# A nanobody against adenosylmethionine decarboxylase

The target is adenosylmethionine decarboxylase from Neisseriaceae, an enzyme of polyamine synthesis.

Target sequence: MQPENHGLLDLYGCDVESLKDEGRLKNWLSEAAEAAGATILGSHFHTFGGEGGVTGVLLLAESHISIHTWPEHGFAAVDAFICGSSELETVRQILQTALQATNSEWTVYRRGSRWD

The site spans two helices and the loop and strand that follow the second, mixing charged and polar side chains with nonpolar patches. The binder is a nanobody, numbered sequentially along its chain.

Starting nanobody: EVQLVESGGGLVQPGRSLTLSCAASGFTVRNDITGWYRQAPGKQRELVAAIIRRITRYADSVKGRFTISRDNAKNSIYLQMNSLRPEDTALYYCARPNDFIDPDFDVWGQGTQVTVSS

Predicted starting complex, target first:
């Protein structure tokens, strides 16, 4: 088992209509996972309704991708737990592009460094 | 060596169309974010359009008029510019940013001039 990278991606200035759209968000998380070469096991998404956001998780054979959106702030919080640093970068670029973010914060944590 | 070479710029009348091309070498455009940026005299460089896999993004000022596309076999990206306006006049660059949102470009071309005037 190799060490995995856990990326925390905060996206600002996102397209508000996309942040309310469960279908788009599920499709984009799925696109990101496929681009990273991950096998999708399942997903669960909840739409809070009205002008509210979406929360959801995409389960992968190796890890997961999750998102929580605040349309009223134009903000999305993403966490992507992906095997491989270039694969994680691909997820980041896809989601930043799809949500039309104008600003972001990106932090990566190495998981399992003491696993042996 | 990684290179991006733009072509297709020129002088066109308002309302007409133009296609810009960008040939990439030293990397594969399929999985890397690439795009078009432009800089008009006295203005900052701005995003026009970007593409990664099936995902595209456009500046608001060009939505509905410009289309970015990719040809993986030719390792190239294109910008189809329709209904051109004088305000589209700029030097257009093909680029691969390190960070799409706050780009620090590791590769970009020399640019191709587009001038829209009667």
């Amino acid at each position: 088992m190799q060490p995995e990278n856990h990326g925390l991606l905060d996206l600002y200035g996102c397209d508000v209509e996309s942040l309310k759209d469960e279908g788009r968000l599920k499709n984009w998380l799925s696109e990101a996972a496929e681009a990273a070469g991950a096998t999708i096991l399942g997903s669960h998404f909840h739409t809070f309704g009205g002008e509210g956001g979406v929360t959801g998780v995409l389960l992968l054979a190796e890890s997961h991708i999750s998102i929580h959106t605040w349309p009223e702030h134009g903000f999305a919080a993403v966490d992507a737990f992906i095997c491989g640093s270039s694969e994680l970068e691909t997820v980041r670029q896809i989601l930043q592009t799809a949500l039309q973010a104008t600003n972001s914060e990106w932090t990566v944590y190495r998981r399992g460094s003491r696993w042996d | 060596e990684v290179q991006l070479v733009e072509s297709g710029g020129g002088l066109v009348q308002p309302g007409r169309s133009l296609t810009l091309s960008c040939a990439a070498s030293g990397f594969t455009v399929r999985n890397d974010i690439t795009g078009w940026y432009r800089q008009a005299p006295g203005k900052q460089r701005e995003l026009v359009a970007a593409i990664i896999r099936r995902i595209t993004r456009y500046a608001d000022s060009v939505k509905g008029r410009f289309t970015i596309s990719r040809d993986n076999a030719k390792n190239s990206i294109y910008l189809q510019m329709n209904s051109l306006r004088p305000e589209d006049t700029a030097l257009y660059y093909c680029a691969r940013p390190n960070d799409f949102i706050d780009p620090d470009f590791d590769v970009w071309g020399q640019g191709t001039q587009v001038t829209v005037s009667s």

At the start, the nanobody's CDR2 loop sets I52 and I55 against target I94 and T97, while its R53 and R54 meet glutamates on the first helix. CDR3 reaches from target R92 to the strand around N103. Every structure and binding outcome here comes from computational prediction, and none has been measured.

## The CDR2 patch and the CDR3 salt bridge

The first mutant, I55L, is predicted to impair binding. In CDR2, I55 rests against target E31, I94, T97 and A98, bridging the helices, and with leucine the nanobody has no reliable placement. The two side chains are similarly hydrophobic, so the patch probably cares about shape, including where the side chain branches.

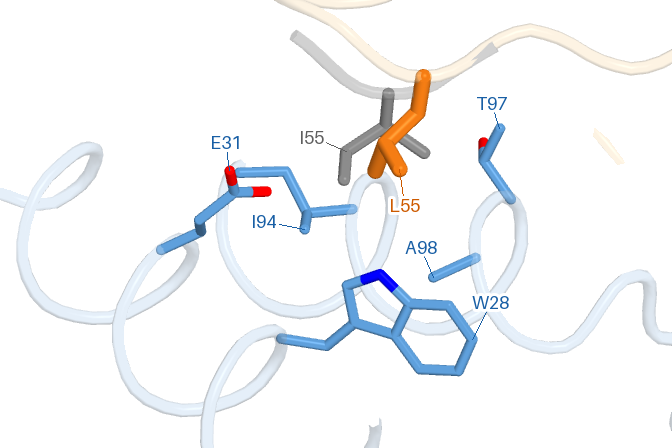
I55L near target W28, E31, I94, T97 and A98, with the old side chain gray, the new one orange and target residues blue. Only one of the repeated predictions is pictured each time, with dashes for its possible hydrogen bonds; some don't hold up in repeat predictions, and the text doesn't count them.

D99W, in CDR3, is expected to hurt. The aspartate forms a salt bridge with target R92, which a bulky, neutral tryptophan cannot replace. The mutant's position is uncertain, and either lost charge or added bulk could be responsible.

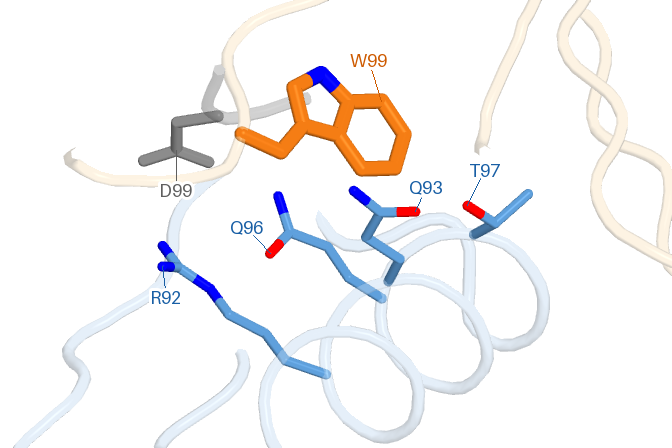
D99W beside target R92, Q93, Q96 and T97.

With I33L in CDR1 and N98R, D99N and I101L in CDR3, predicted binding is essentially unchanged. Binder residues 33 and 98 previously only graze the target; now L33 leans on target Q93, and the backbone of R98 hydrogen-bonds to it. L101 keeps the isoleucine's partners, while N99 trades the salt bridge for a hydrogen bond to target Q96. Gains and losses may cancel, and the starting design remains the running best.

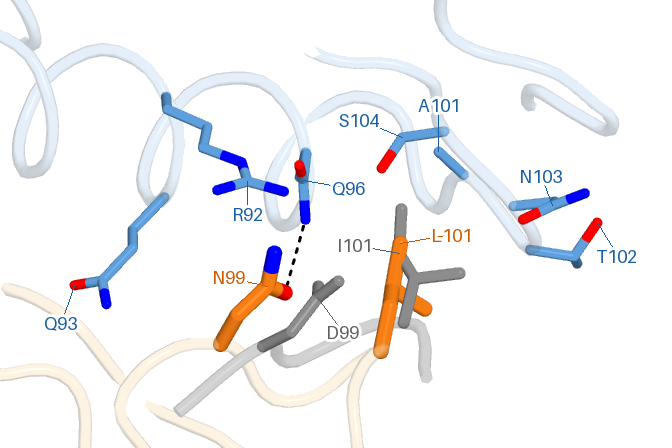
I101L and D99N with target R92, Q96 and A101 to S104.

The combination of I52L, R53M, I55S and I101Q underperforms in silico. The original isoleucines supply nonpolar packing from both CDR2 and CDR3, and R53 pairs with target E31. No dependable complex emerges, plausibly because the swaps remove both a charge and much hydrophobic surface, though none can be blamed individually.

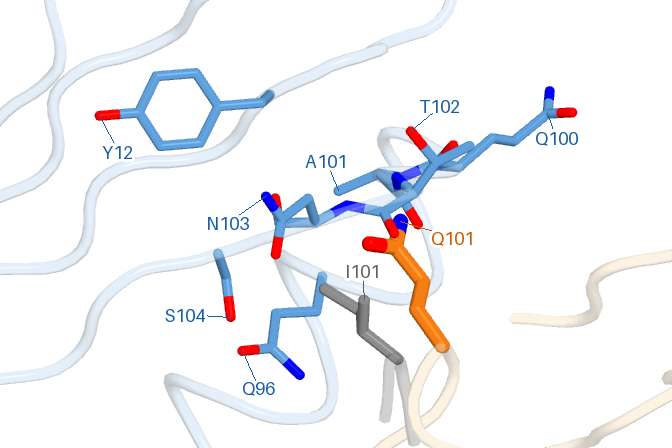
I101Q, overlaid on the earlier pose, near target Q96 and Q100 to S104.

Pairing N98Y with I101L is predicted to improve binding. Where the asparagine only brushes the second helix, Y98 makes a hydrogen bond from its backbone to target Q93. L101 lies against target Q96, A101, T102 and N103, just as isoleucine does. The new bond may contribute, but R98 makes it too without a net gain, and neither swap is tested alone. Both pass into the running best.

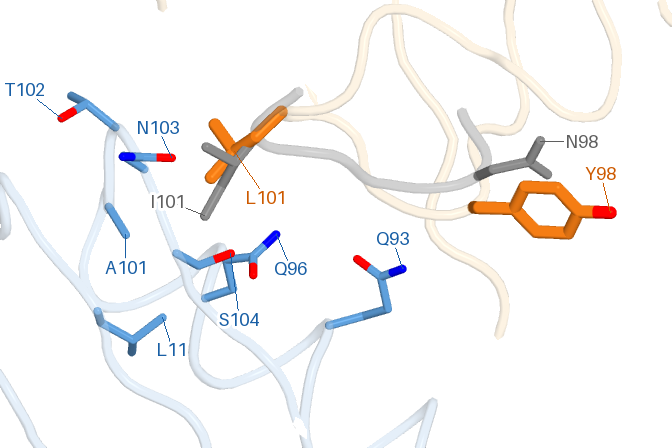
I101L and N98Y with target Q93, Q96 and A101 to S104.

## Along the second helix and into the loop

Together, I52N, I55T, R57N and L101Y are expected to hurt badly. In the running best, the two isoleucines cover target I94 and T97, R57 hydrogen-bonds to the target backbone at Q100 and A101, and L101 meets the start of the strand. The mutant cannot be placed with confidence. Small polar residues probably cover the helix poorly, and asparagine lacks arginine's reach.

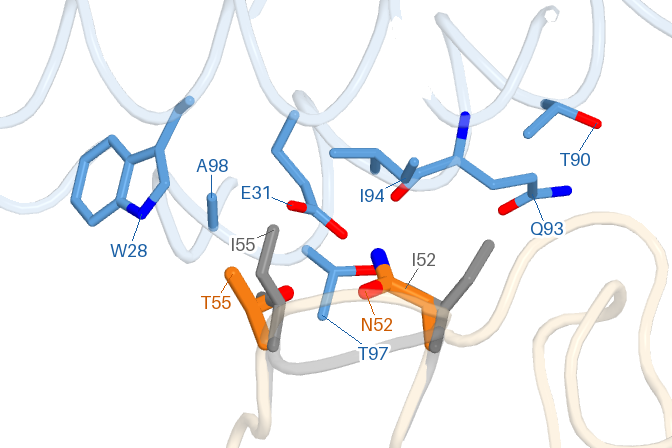
I55T and I52N, overlaid on the earlier pose, facing target W28, E31, I94, T97 and A98.

I33L on its own leaves predicted binding about the same. Either side chain rests on target Q93, and binder L101 loses its touch with target A101 at little apparent cost. The swap is not kept.

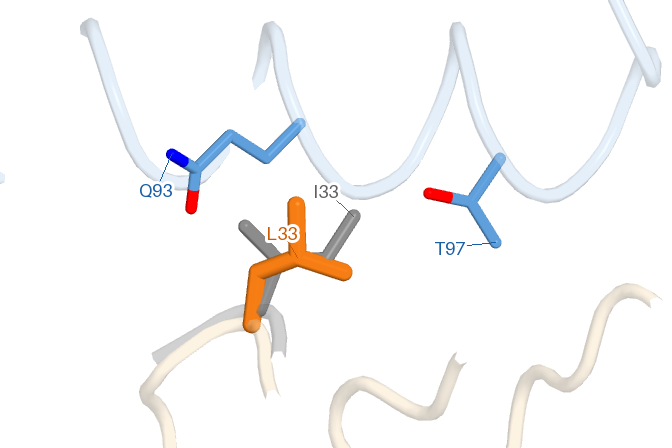
I33L next to target Q93 and T97.

With P97L in CDR3, predicted binding is reduced. The proline hardly reaches target Q93, so direct contacts do not explain why the mutant has no convincing docking. An effect on the loop's shape is possible.

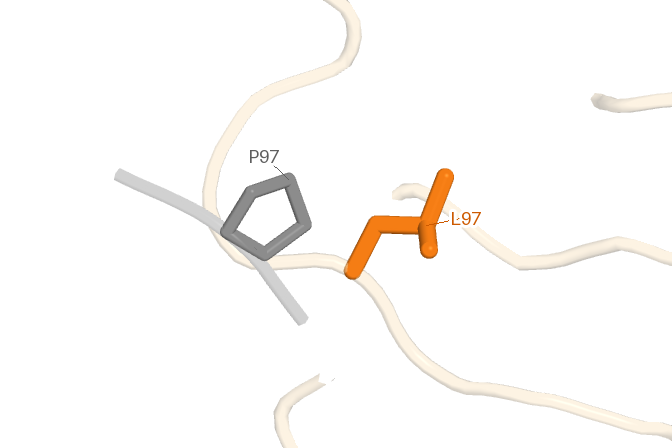
P97L, with no target residue near enough to draw.

The double swap I52L and L101V is predicted to impair binding severely. I52 normally sits on target I94 and T97, and L101 spans target Q96 and A101 to N103; the mutant's arrangement is unresolved. Both replacements are still hydrophobic, which suggests that branching or length matters at one or both positions.

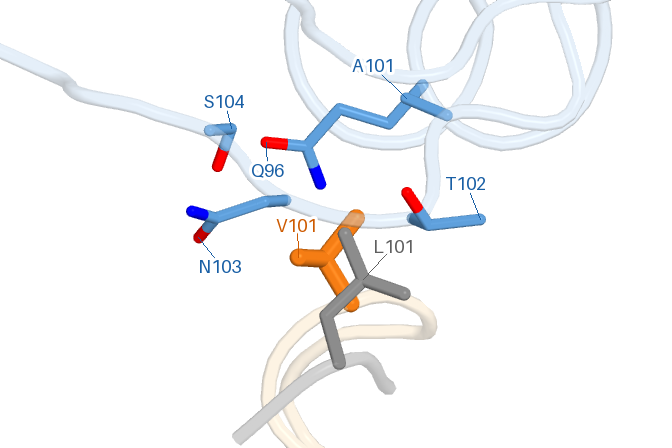
L101V against target Q96 and A101 to S104.

A mutant carrying R57I, Y98H, F100T and L101Q underperforms the running best in silico. Isoleucine cannot reproduce R57's hydrogen bonds to the target loop. The other swaps alter Y98, whose backbone bonds to target Q93, and put polar groups where F100 covers target Q96 and T97 and where L101 meets the strand. Without a trustworthy pose or single swaps, these effects cannot be separated.

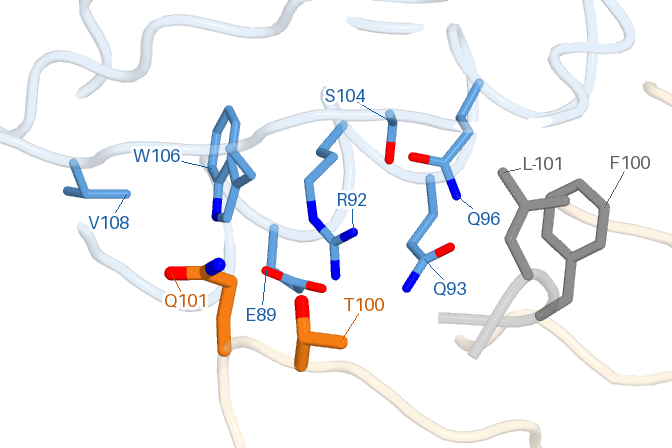
L101Q and F100T, overlaid on the earlier pose, near target E89, R92, Q93, Q96 and S104.

Predicted binding is sharply reduced by R57F with D99K. Phenylalanine has no side-chain donor for the target backbone at Q100 and A101. Lysine reverses the charge of D99, which pairs with target R92 and here also hydrogen-bonds to Q96. No clear binding mode survives, consistent with the loss of polar anchors in both loops.

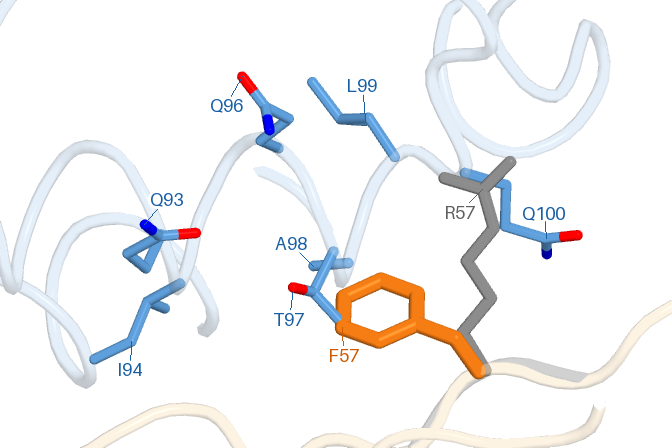
R57F, overlaid on the earlier pose, beside target Q93, I94 and Q96 to Q100.

## Around target Q93, Q96 and T97

F100V, in CDR3, is expected to help greatly. The phenylalanine ring lies over target Q96 and T97, whereas V100 hydrogen-bonds through its backbone to target Q93. Binder R57 also gains packing against target T97 and a hydrogen bond to the backbone of Q96. The smaller side chain may let both loops settle against the helix, and this mutant becomes the running best.

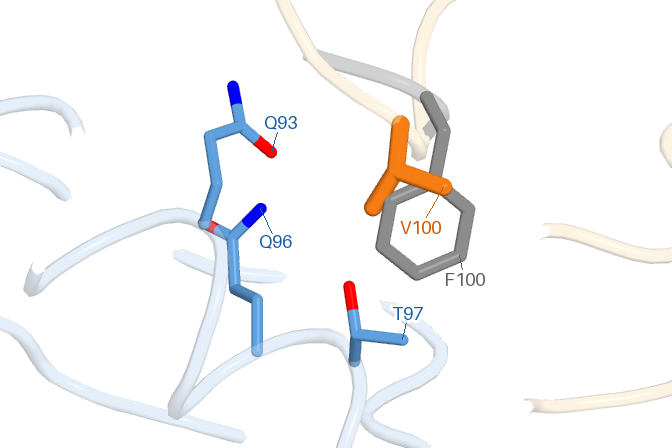
F100V facing target Q93, Q96 and T97.

On this background, I33L outperforms the running best in silico and is carried forward. Leucine contacts target Q93 as isoleucine does, and V100 actually loses its backbone bond to that residue, so the contacts do not account for the gain. The same swap is neutral alongside F100, so its value appears to depend on what occupies position 100.

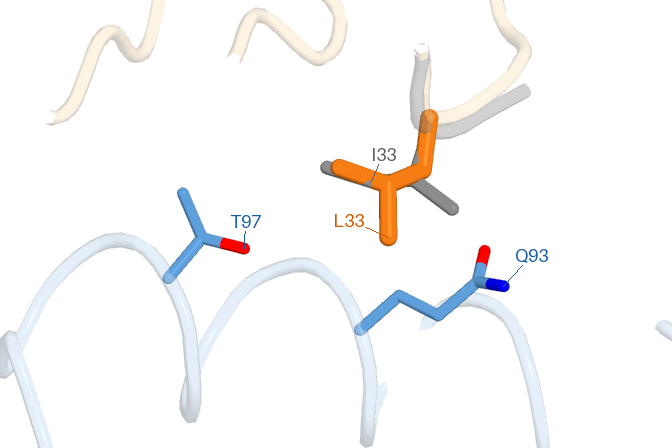
I33L with target Q93 and T97.

The CDR3 swaps P97I, V100E, D102S and D106N together are predicted to improve binding. Unlike the proline, I97 makes a backbone hydrogen bond to target Q93. E100 keeps valine's packing on target Q96 and adds hydrogen bonds to Q96 and T97, although binder R57 gives up its bond to the Q96 backbone. Binder positions 102 and 106 make no lasting target contact before or after.

Replacing proline frees a backbone NH, but leucine does that too and fares worse on an earlier background, so this is unlikely to be the whole story. Glutamate plausibly suits the target's amide and hydroxyl groups. All four swaps join the running best, with the credit undivided.

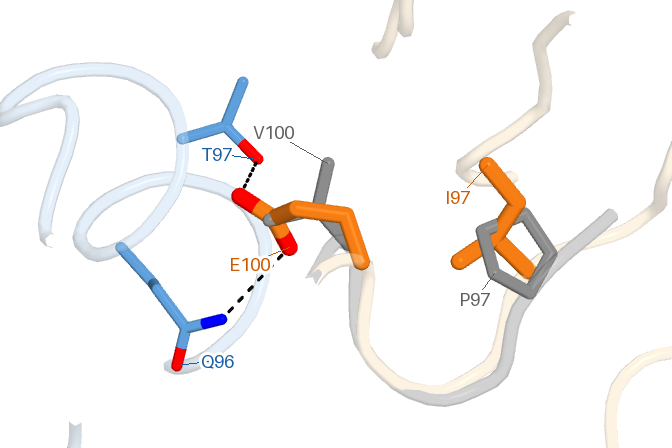
V100E and P97I near target Q96 and T97.

## Side chains across the helical face

Combining R54S, I55N, R57K and Y98V is expected to hurt substantially. S54 has a hydrogen bond to target E31 in place of a salt bridge. I55, by now nestled against target W28, I94, T97 and A98, becomes an asparagine that bonds to W28 and E31 but packs only on A98. K57 holds the target backbone at A101 and lets go of Q100. V98 retains backbone bonds to target R92 and Q93 but loses the packing and hydrogen bond that tyrosine now makes with E89. The new polar contacts apparently cannot repay these combined losses.

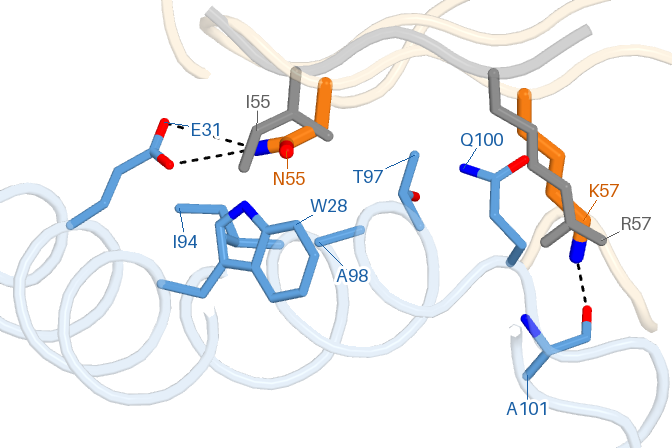
I55N and R57K among target W28, E31, I94, T97, A98, Q100 and A101.

With E100S, predicted binding is greatly reduced. Serine still hydrogen-bonds to target Q96, but no longer packs against it or bonds to T97. Elsewhere, binder I52 loses contact with target T97, and binder I97 loses its backbone bond to target Q93. Since valine does well here, short length alone is an unlikely cause. Serine seems to offer neither valine's nonpolar surface nor glutamate's reach.

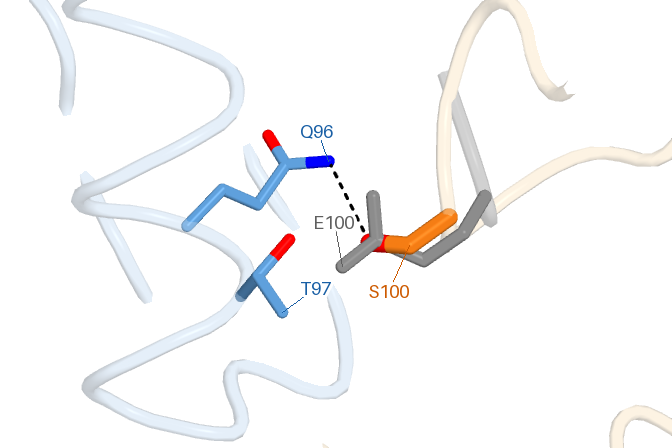
E100S opposite target Q96 and T97.

## The interface as a whole

The best design carries I33L, P97I, N98Y, F100E, I101L, D102S and D106N. Its predicted binding is far better than that of the start, and its interface is modelled with confidence.

Final nanobody: EVQLVESGGGLVQPGRSLTLSCAASGFTVRNDLTGWYRQAPGKQRELVAAIIRRITRYADSVKGRFTISRDNAKNSIYLQMNSLRPEDTALYYCARIYDELSPDFNVWGQGTQVTVSS

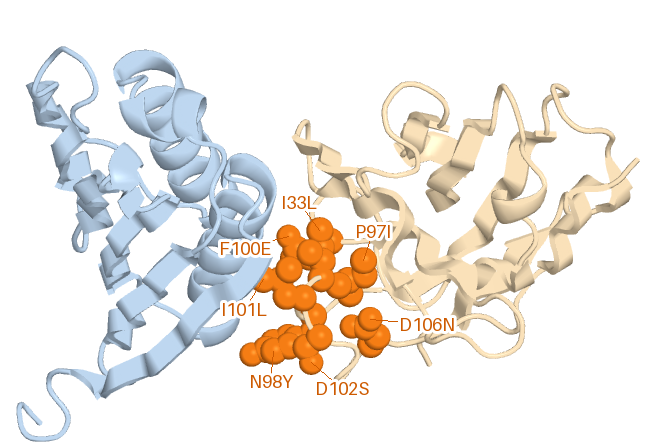
The final complex, with the target pale blue, the binder pale orange and side chains that differ from the start as orange spheres.

In CDR2, the predictions favor isoleucines at 52 and 55 over target I94 and T97, arginines at 53 and 54 facing target E31, and an arginine at 57 reaching the target loop's backbone. Of these positions, only 55 is tested alone.

In CDR3, they favor a backbone that hydrogen-bonds to target R92 and Q93, with tyrosine at 98 against target E89, aspartate at 99 opposite R92 and leucine at 101 by the strand. Position 100 does best in the design with glutamate, which both packs and hydrogen-bonds along the helix, while valine is much preferred to phenylalanine. In CDR1, leucine at 33 is favored once that phenylalanine is gone.

The same predictions argue against serine at 100, a bulky or positive residue at 99, and combinations that strip the CDR2 arginines or make 52, 55 and 101 polar. They also counsel care with seemingly conservative hydrophobic swaps, since isoleucine and leucine are not always interchangeable on this surface.